A lone histidine, set in a β-strand, marks an otherwise glutamate-rich site on this winged helix-turn-helix transcriptional regulator from Micromonosporaceae. The binder facing it is a 126-residue nanobody. Every structure and binding effect described here is computed, and none has been measured.

Target: MHSFQRVYDAVRLCGHRWSLEILTALQQGQPMRFTDLLHTISPAPSSKSLNEALRRLQEHGLVGHVEGTEGSRYALTEAGEELLPVLMSFLADLGQWLDTYGDETSQPSANNRTRP

Starting nanobody: QVQLQESGGGLVQAGGSLRLSCAASGGTSRIYAMAWFRQAPGKAREFAAGILRRSDWTDYEDSVKGRFTISRDNAKNTMYLQMNSLKPEDTAVYYCAAKVSNINTISFTEDSLDYWGKGTQVTVSS

Predicted complex (target, then binder):
């Protein structure tokens, strides 16, 4: 059996603050300037937080640039475009599981319904 | 191994319209962006219009903006260039080009595109 370390690293990258918001904004919209991302993401990140998140996603090959006649914009790479549907399907299933079991797995059972 | 085939070129009077097509085959699932370039007699081949495969974002060279419209049909792996209000200055060989795999940056420069068609002649008479 191989280590799960690569999977843990991938999950950690996607779970960093603003990662999902950035990837989703770039998937649903046209390539965006930094200021476009700042104004699209809600709640709004600070400029510092957004820049750090973008740098992290770029360093891992999920976000890149499109150089157009009117300047550079952020866009998903091919890797980012292929990852996001997989990730969103997993998160949807996880969310549904949490809707069903989240309170039960994180809280003590109320299995003693009879009271004095 | 992407192969690109242009069609729709020809002779047209100034003020007229043409629609160019570029059919892509072979390995087309990896196409990330496509573009039209044109080469007028005695000049370098220059960017005219570009489009992304998975977004509606388009880019145009200033001299064609408002007159040319790039579009795509992903089901047919075909890109189009609708050229309206044509001028004699638009006379050129028009080339379809494609970029596969985007790791960091896409630009619409001649050396950044991976695959090229053979070109189609557009001639605009005065």
């Amino acid at each position: 059996m191989h280590s799960f370390q690569r999977v843990y690293d991938a999950v950690r990258l996607c779970g960093h603050r603003w990662s999902l918001e950035i990837l989703t904004a770039l998937q649903q919209g046209q390539p965006m300037r930094f200021t476009d991302l700042l104004h699209t993401i809600s709640p709004a990140p600070s400029s510092k937080s957004l820049n750090e998140a973008l740098r992290r996603l770029q360093e891992h090959g999920l976000v890149g640039h499109v150089e157009g006649t009117e300047g550079s914009r952020y866009a998903l790479t091919e890797a980012g475009e292929e990852l996001l549907p997989v990730l969103m399907s997993f998160l949807a299933d996880l969310g549904q599981w949490l809707d069903t079991y989240g309170d039960e797995t994180s809280q003590p059972s109320a299995n003693n319904r009879t009271r004095p | 191994q992407v192969q690109l085939q242009e069609s729709g070129g020809g002779l047209v009077q100034a003020g007229g319209s043409l629609r160019l097509s570029c059919a892509a085959s072979g390995g087309t699932s990896r196409i990330y962006a496509m573009a039209w370039f044109r080469q007028a007699p005695g000049k370098a081949r220059e960017f005219a219009a570009g489009i992304l495969r998975r977004s509606d974002w388009t880019d145009y060279e200033d001299s064609v903006k408002g007159r040319f419209t790039i579009s795509r049909d992903n089901a047919k792996n075909t890109m189009y260039l609708q050229m309206n209000s044509l001028k004699p200055e638009d006379t050129a060989v028009y080339y379809c080009a494609a970029k596969v795999s985007n790791i960091n940056t896409i630009s619409f420069t001649e050396d950044s595109l991976d695959y090229w068609g053979k070109g189609t002649q557009v001639t605009v008479s005065s």

Numbering runs sequentially along each chain, with no antibody scheme. In the starting model, CDR3 pairs backbone to backbone with the target's His65 and Glu67, while CDR2 covers its Pro31, Val66, Gly68 and Thr69. Each variant is compared with its parent, the best design so far.

The combination of Y32L, T105Q and S107L is assessed for binding, and the prediction is unfavorable. In the parent, Tyr32 of CDR1 hydrogen-bonds to the target's Leu76 backbone and rests on its Glu81, while Thr105 and Ser107 of CDR3 lie against its Glu67. A leucine side chain cannot make that hydrogen bond, but the variant has no reliable pose, so the cause stays open.

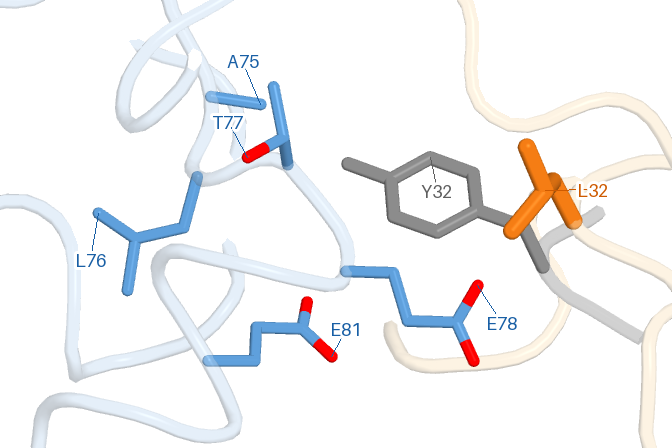
Y32L beside target Leu76 and Glu81, with the old side chain gray, the new one orange and target residues blue. In every panel, a dashed line is a polar contact in that particular model; some don't hold up in repeat predictions, and the text doesn't count them.

Incorporating N104G and I106V is predicted to boost affinity. Both CDR3 positions keep their backbone bonds to the target strand. The binder's Asn102 gains contact with target Thr77, while its Thr105 and Ser107 ease away from target His65 and Glu67, respectively. Smaller side chains may let the loop settle differently, though neither mutation can be credited alone. Both are carried forward.

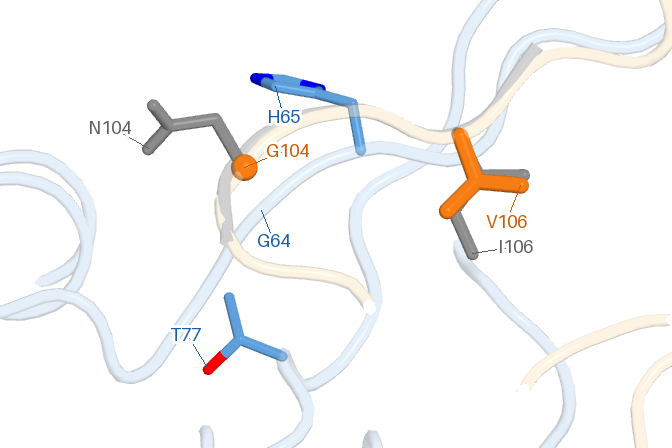
I106V and N104G with target Gly64, His65 and Thr77.

W57Y, N102D and V106A, placed in the new parent, shift modelled binding sharply for the worse. The parent's Trp57 covers the target's Pro31 and Val66 patch, its Asn102 bonds through the backbone to target Glu78, and its Val106 pairs with the strand. No convincing pose survives. An aspartate beside that glutamate could be repelled, but three contact points change at once.

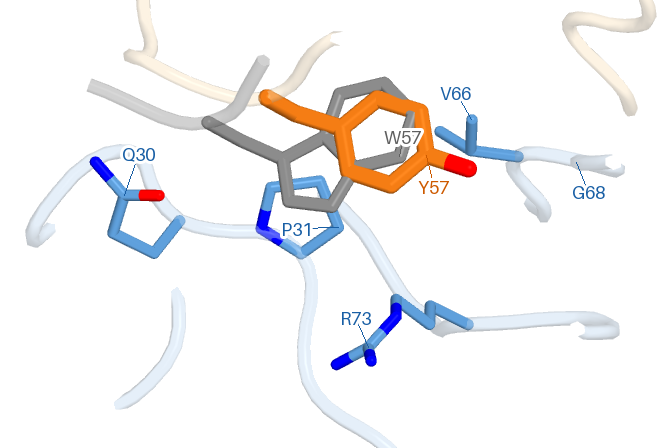
W57Y among target Gln30, Pro31, Val66, Gly68 and Arg73.

The predicted consequence of V100P, S101R and S107R is stronger binding. In CDR3, Arg101 replaces a serine's hydrogen bond to target Glu78 with packing and a salt bridge. Arg107 likewise lies along target Glu67 and pairs with its charge, where serine only grazed it. Position 100 makes no lasting contact either way. Charge complementarity is the plausible explanation, and all three mutations join the parent.

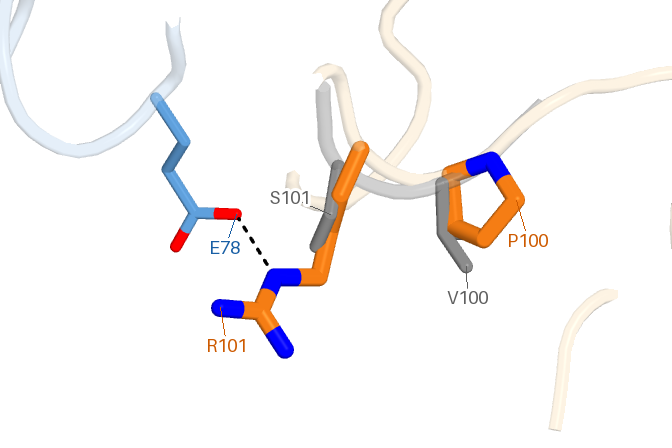
S101R and V100P with target Glu78.

R54K with V106N is likely a major setback. The parent's Arg54 forms a salt bridge with target Glu81, and its Val106 bonds to the target's His65 and Glu67 backbone. The variant cannot be placed with confidence. Lysine has less reach than arginine, and asparagine favors a strand less than valine does, so either could contribute.

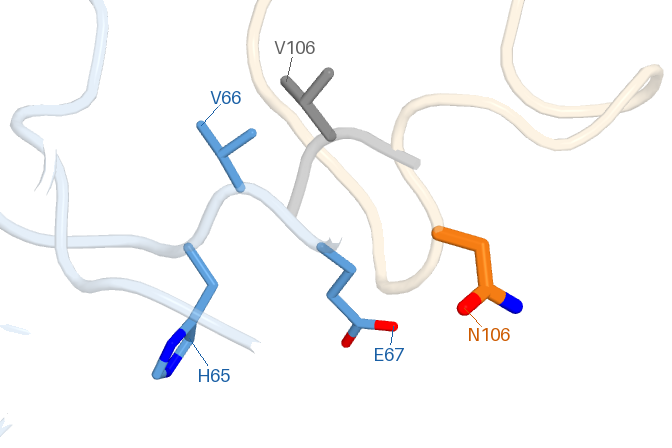
V106N, superposed on the parent's pose, beside target His65, Val66 and Glu67.

W57Y is evaluated alone, and the computed verdict is roughly neutral. The binder's tyrosine still covers target Pro31, Val66 and Arg73 but gives up Gln30 and Gly68, suggesting that a smaller ring suffices. The hydrogen bond to the target's Leu76 backbone passes from the binder's Tyr32 to its Asn102. The parent keeps tryptophan.

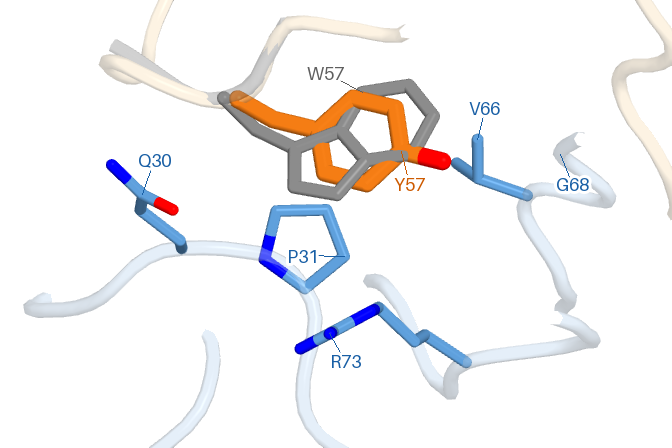
W57Y against target Gln30, Pro31, Val66, Gly68 and Arg73.

Introducing D59T, T105N and R107K is expected to reduce affinity. The binder's Thr59 retains the aspartate's hydrogen bonds to target Thr69 but no longer packs against it. In CDR3, Asn105 leaves target Glu67 and merely brushes His65, while Lys107 touches that glutamate without arginine's salt bridge. These small losses may add up, and the mutations are dropped.

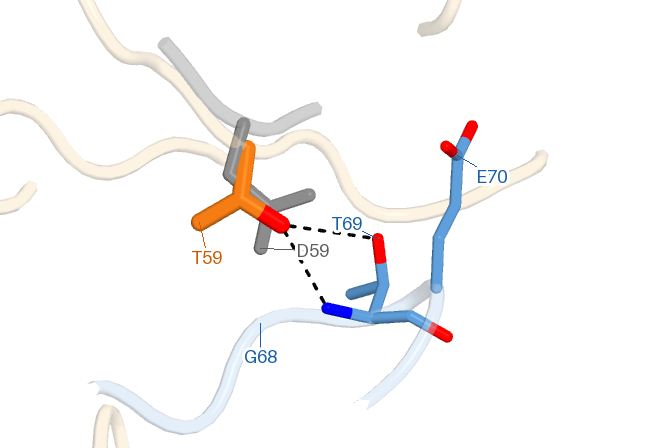
D59T beside target Gly68, Thr69 and Glu70.

L52E, S55D and G104S, added to the parent, move predicted binding steeply downward. Beforehand, the binder's Leu52 sits on target Pro31 and Val66, its Ser55 skims target Gln30 and Pro31, and its Gly104 bonds to the strand. Afterward there is no dependable pose. Two new carboxylates near a nonpolar patch on an acidic site are plausibly costly, though the serine may also matter.

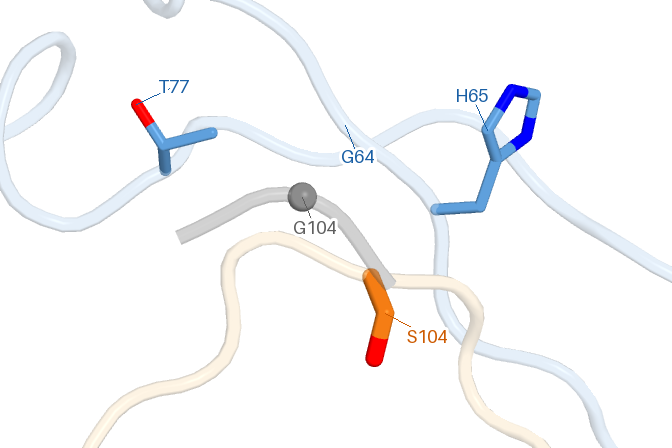
G104S, overlaid on the parent's pose, with target Gly64, His65 and Thr77.

The modelled result of W57Q is greatly weakened binding. The parent's indole spans target Gln30, Pro31, Val66, Gly68 and Arg73, and with glutamine no trustworthy complex emerges. Since tyrosine is tolerated in the same parent, this patch probably needs a broad aromatic face, which a flexible amide cannot supply.

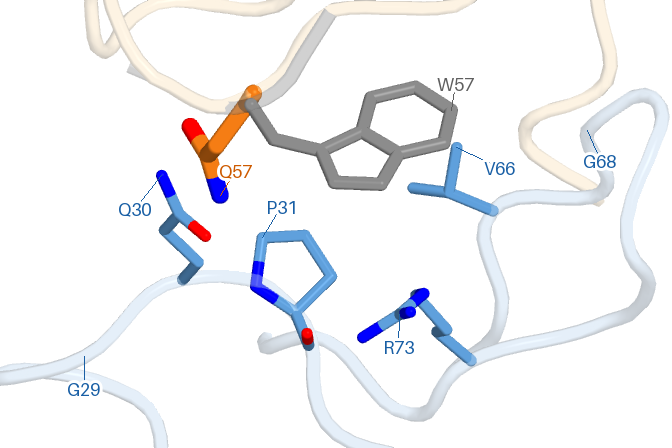
W57Q, laid onto the parent's pose, among target Gln30, Pro31, Val66 and Arg73.

G104Y is likely a step backward. The binder's Tyr104 preserves the backbone bond to target His65, and its Tyr32, Thr105 and Val106 even gain packing, but its Trp57 loses target Arg73. The contacts do not fully explain the decline. Perhaps the loop prefers a conformation that glycine adopts more easily. Glycine stays.

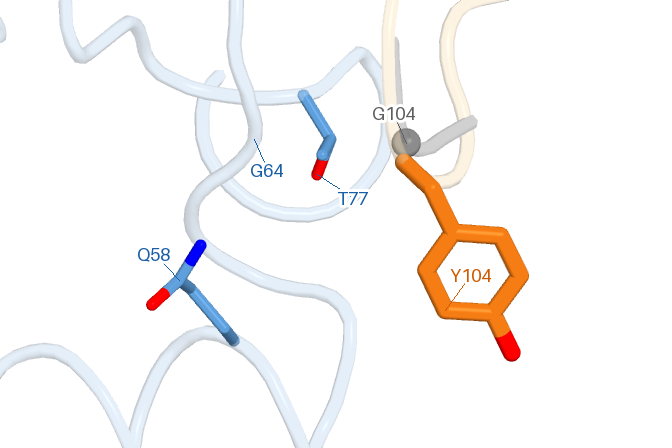
G104Y near target Gln58, Gly64 and Thr77.

Y32I and G104Q are tested together, and the prediction is strongly unfavorable. The binder's Ile32 loses the tyrosine's hold on target Leu76 and Glu81. Its Gln104 still bonds to target His65, and nearby residues gain packing on the strand, but its Asn102 comes away from target Thr77 and Glu78. That flank of the interface seems to loosen, through either mutation or both.

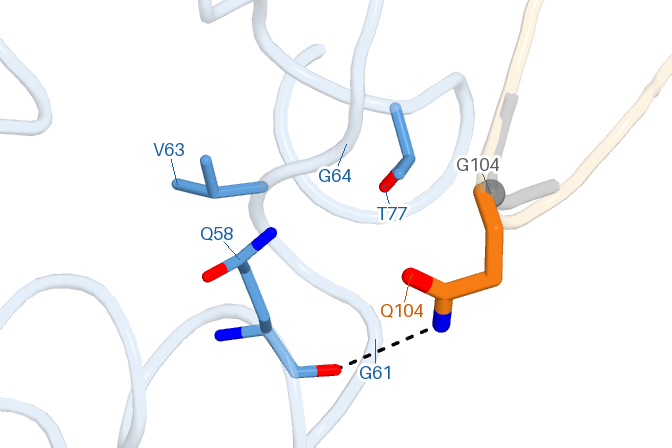
G104Q near target Gln58, Gly61, Val63, Gly64 and Thr77.

Incorporating W57Y and T105L is predicted to raise affinity. The binder's Tyr57 again covers target Pro31, Val66 and Arg73, while its Leu105 lies across target His65 and Glu67, where threonine reached only the glutamate. Target Val66 exchanges contact with the binder's Leu52 for its Val106, and the binder's Tyr32 loses its hydrogen bond. Because W57Y alone is neutral, leucine probably supplies the gain by covering more of the strand. Both mutations are kept.

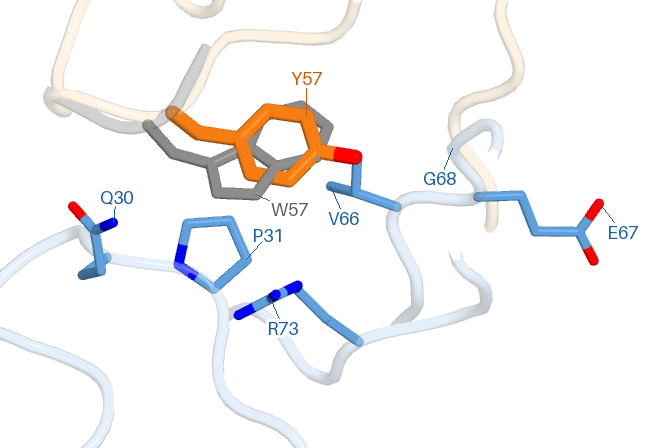
W57Y with target Pro31, Val66, Glu67 and Arg73.

D59S, G104D and R107A, placed in this parent, shift computed binding very unfavorably. They remove the binder's aspartate from target Thr69, put a charge on the position bonded to target His65, and delete the salt bridge to target Glu67. Any of these could hurt, and without a credible pose they cannot be told apart.

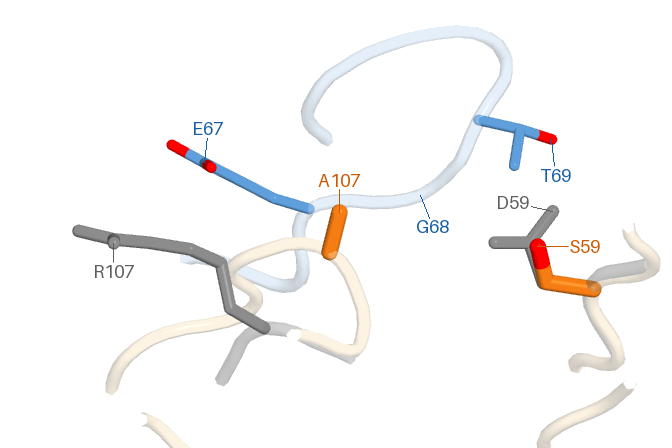
D59S and R107A, superposed on the parent's pose, with target Glu67, Gly68 and Thr69.

The expected consequence of I103D is strengthened binding. Isoleucine and aspartate alike only graze target Thr77, so the contacts offer no explanation. A polar side chain may simply suit this lightly engaged CDR3 position better. The mutation is carried forward.

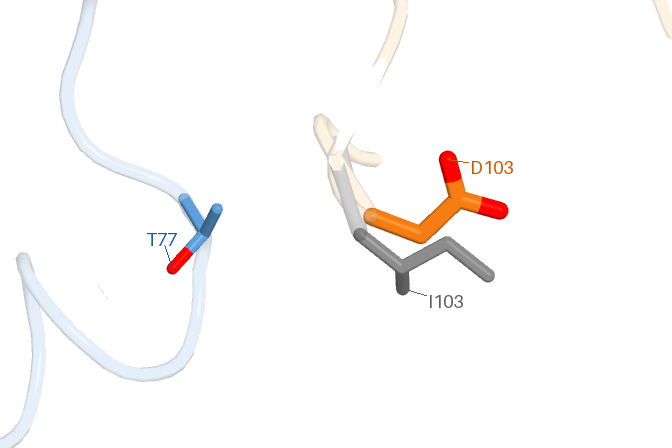
I103D beside target Thr77.

S55P with Y57F and N102D is likely a large setback. The binder's Pro55 trades target Gln30 for Gly29, Pro31 and Ala75, and its Phe57 loses target Arg73. Nearby, its Asp56 loses a backbone bond to target Gln30, and its Leu52 slides from target Pro31 to Val66. In CDR3, Asp102 still bonds to the target's Glu78 backbone, but no longer through its own main chain. CDR2 appears to be reseated, though no single mutation can be blamed.

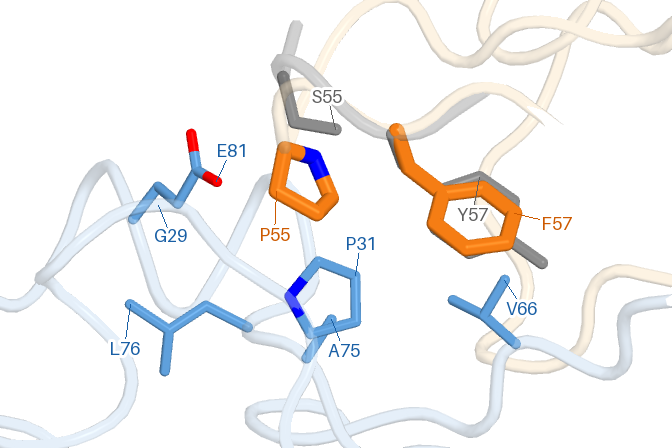
Y57F and S55P, with the parent laid onto the new pose, near target Gly29, Pro31, Val66 and Ala75.

R30H, D103N and R107Y are assessed as a set, and the predicted effect is severely unfavorable. The binder's His30 loses arginine's salt bridge to target Glu78, and its Tyr107 rests on target Glu67 without pairing charges. Its Asn103 remains marginal, and its framework Phe47 leaves target Thr69. Losing two salt bridges is the most plausible cause, and the parent stands.

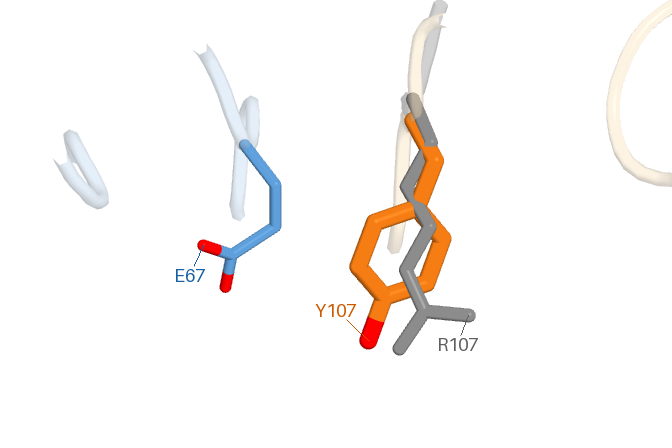
R107Y beside target Glu67.

The best design therefore carries W57Y, V100P, S101R, I103D, N104G, T105L, I106V and S107R. It is predicted to bind far better than the start, and its interface is modelled with confidence.

Final nanobody: QVQLQESGGGLVQAGGSLRLSCAASGGTSRIYAMAWFRQAPGKAREFAAGILRRSDYTDYEDSVKGRFTISRDNAKNTMYLQMNSLKPEDTAVYYCAAKPRNDGLVRFTEDSLDYWGKGTQVTVSS

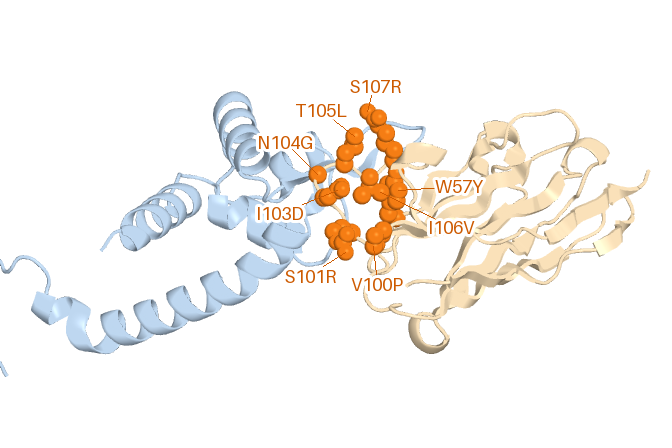
The final complex, with the target pale blue, the binder pale orange and side chains that differ from the start as orange spheres.

Against this target, the predictions favor a CDR3 that pairs its backbone with the His65 to Glu67 strand, using glycine at binder position 104, leucine at 105 and valine at 106. They favor an aromatic ring at 57, tryptophan or tyrosine, over target Pro31, Val66 and Arg73, with the binder's Leu52 alongside. On the flanks, the binder's Asp59 holds target Thr69, and its Asn102 holds target Thr77 and Glu78. Basic residues meet the acidic rim: arginines at 30 and 101 for target Glu78, arginine at 107 for Glu67, and lysine at 65 for Glu70. Aspartate is favored at 103, where contact is minimal.

The clearest things to avoid are glutamine in place of the ring at 57 and a bulky residue at 104. Less certainly, because the evidence comes from combined mutations, the predictions also disfavor giving up those arginines or adding acids at binder positions 52, 55 and 102.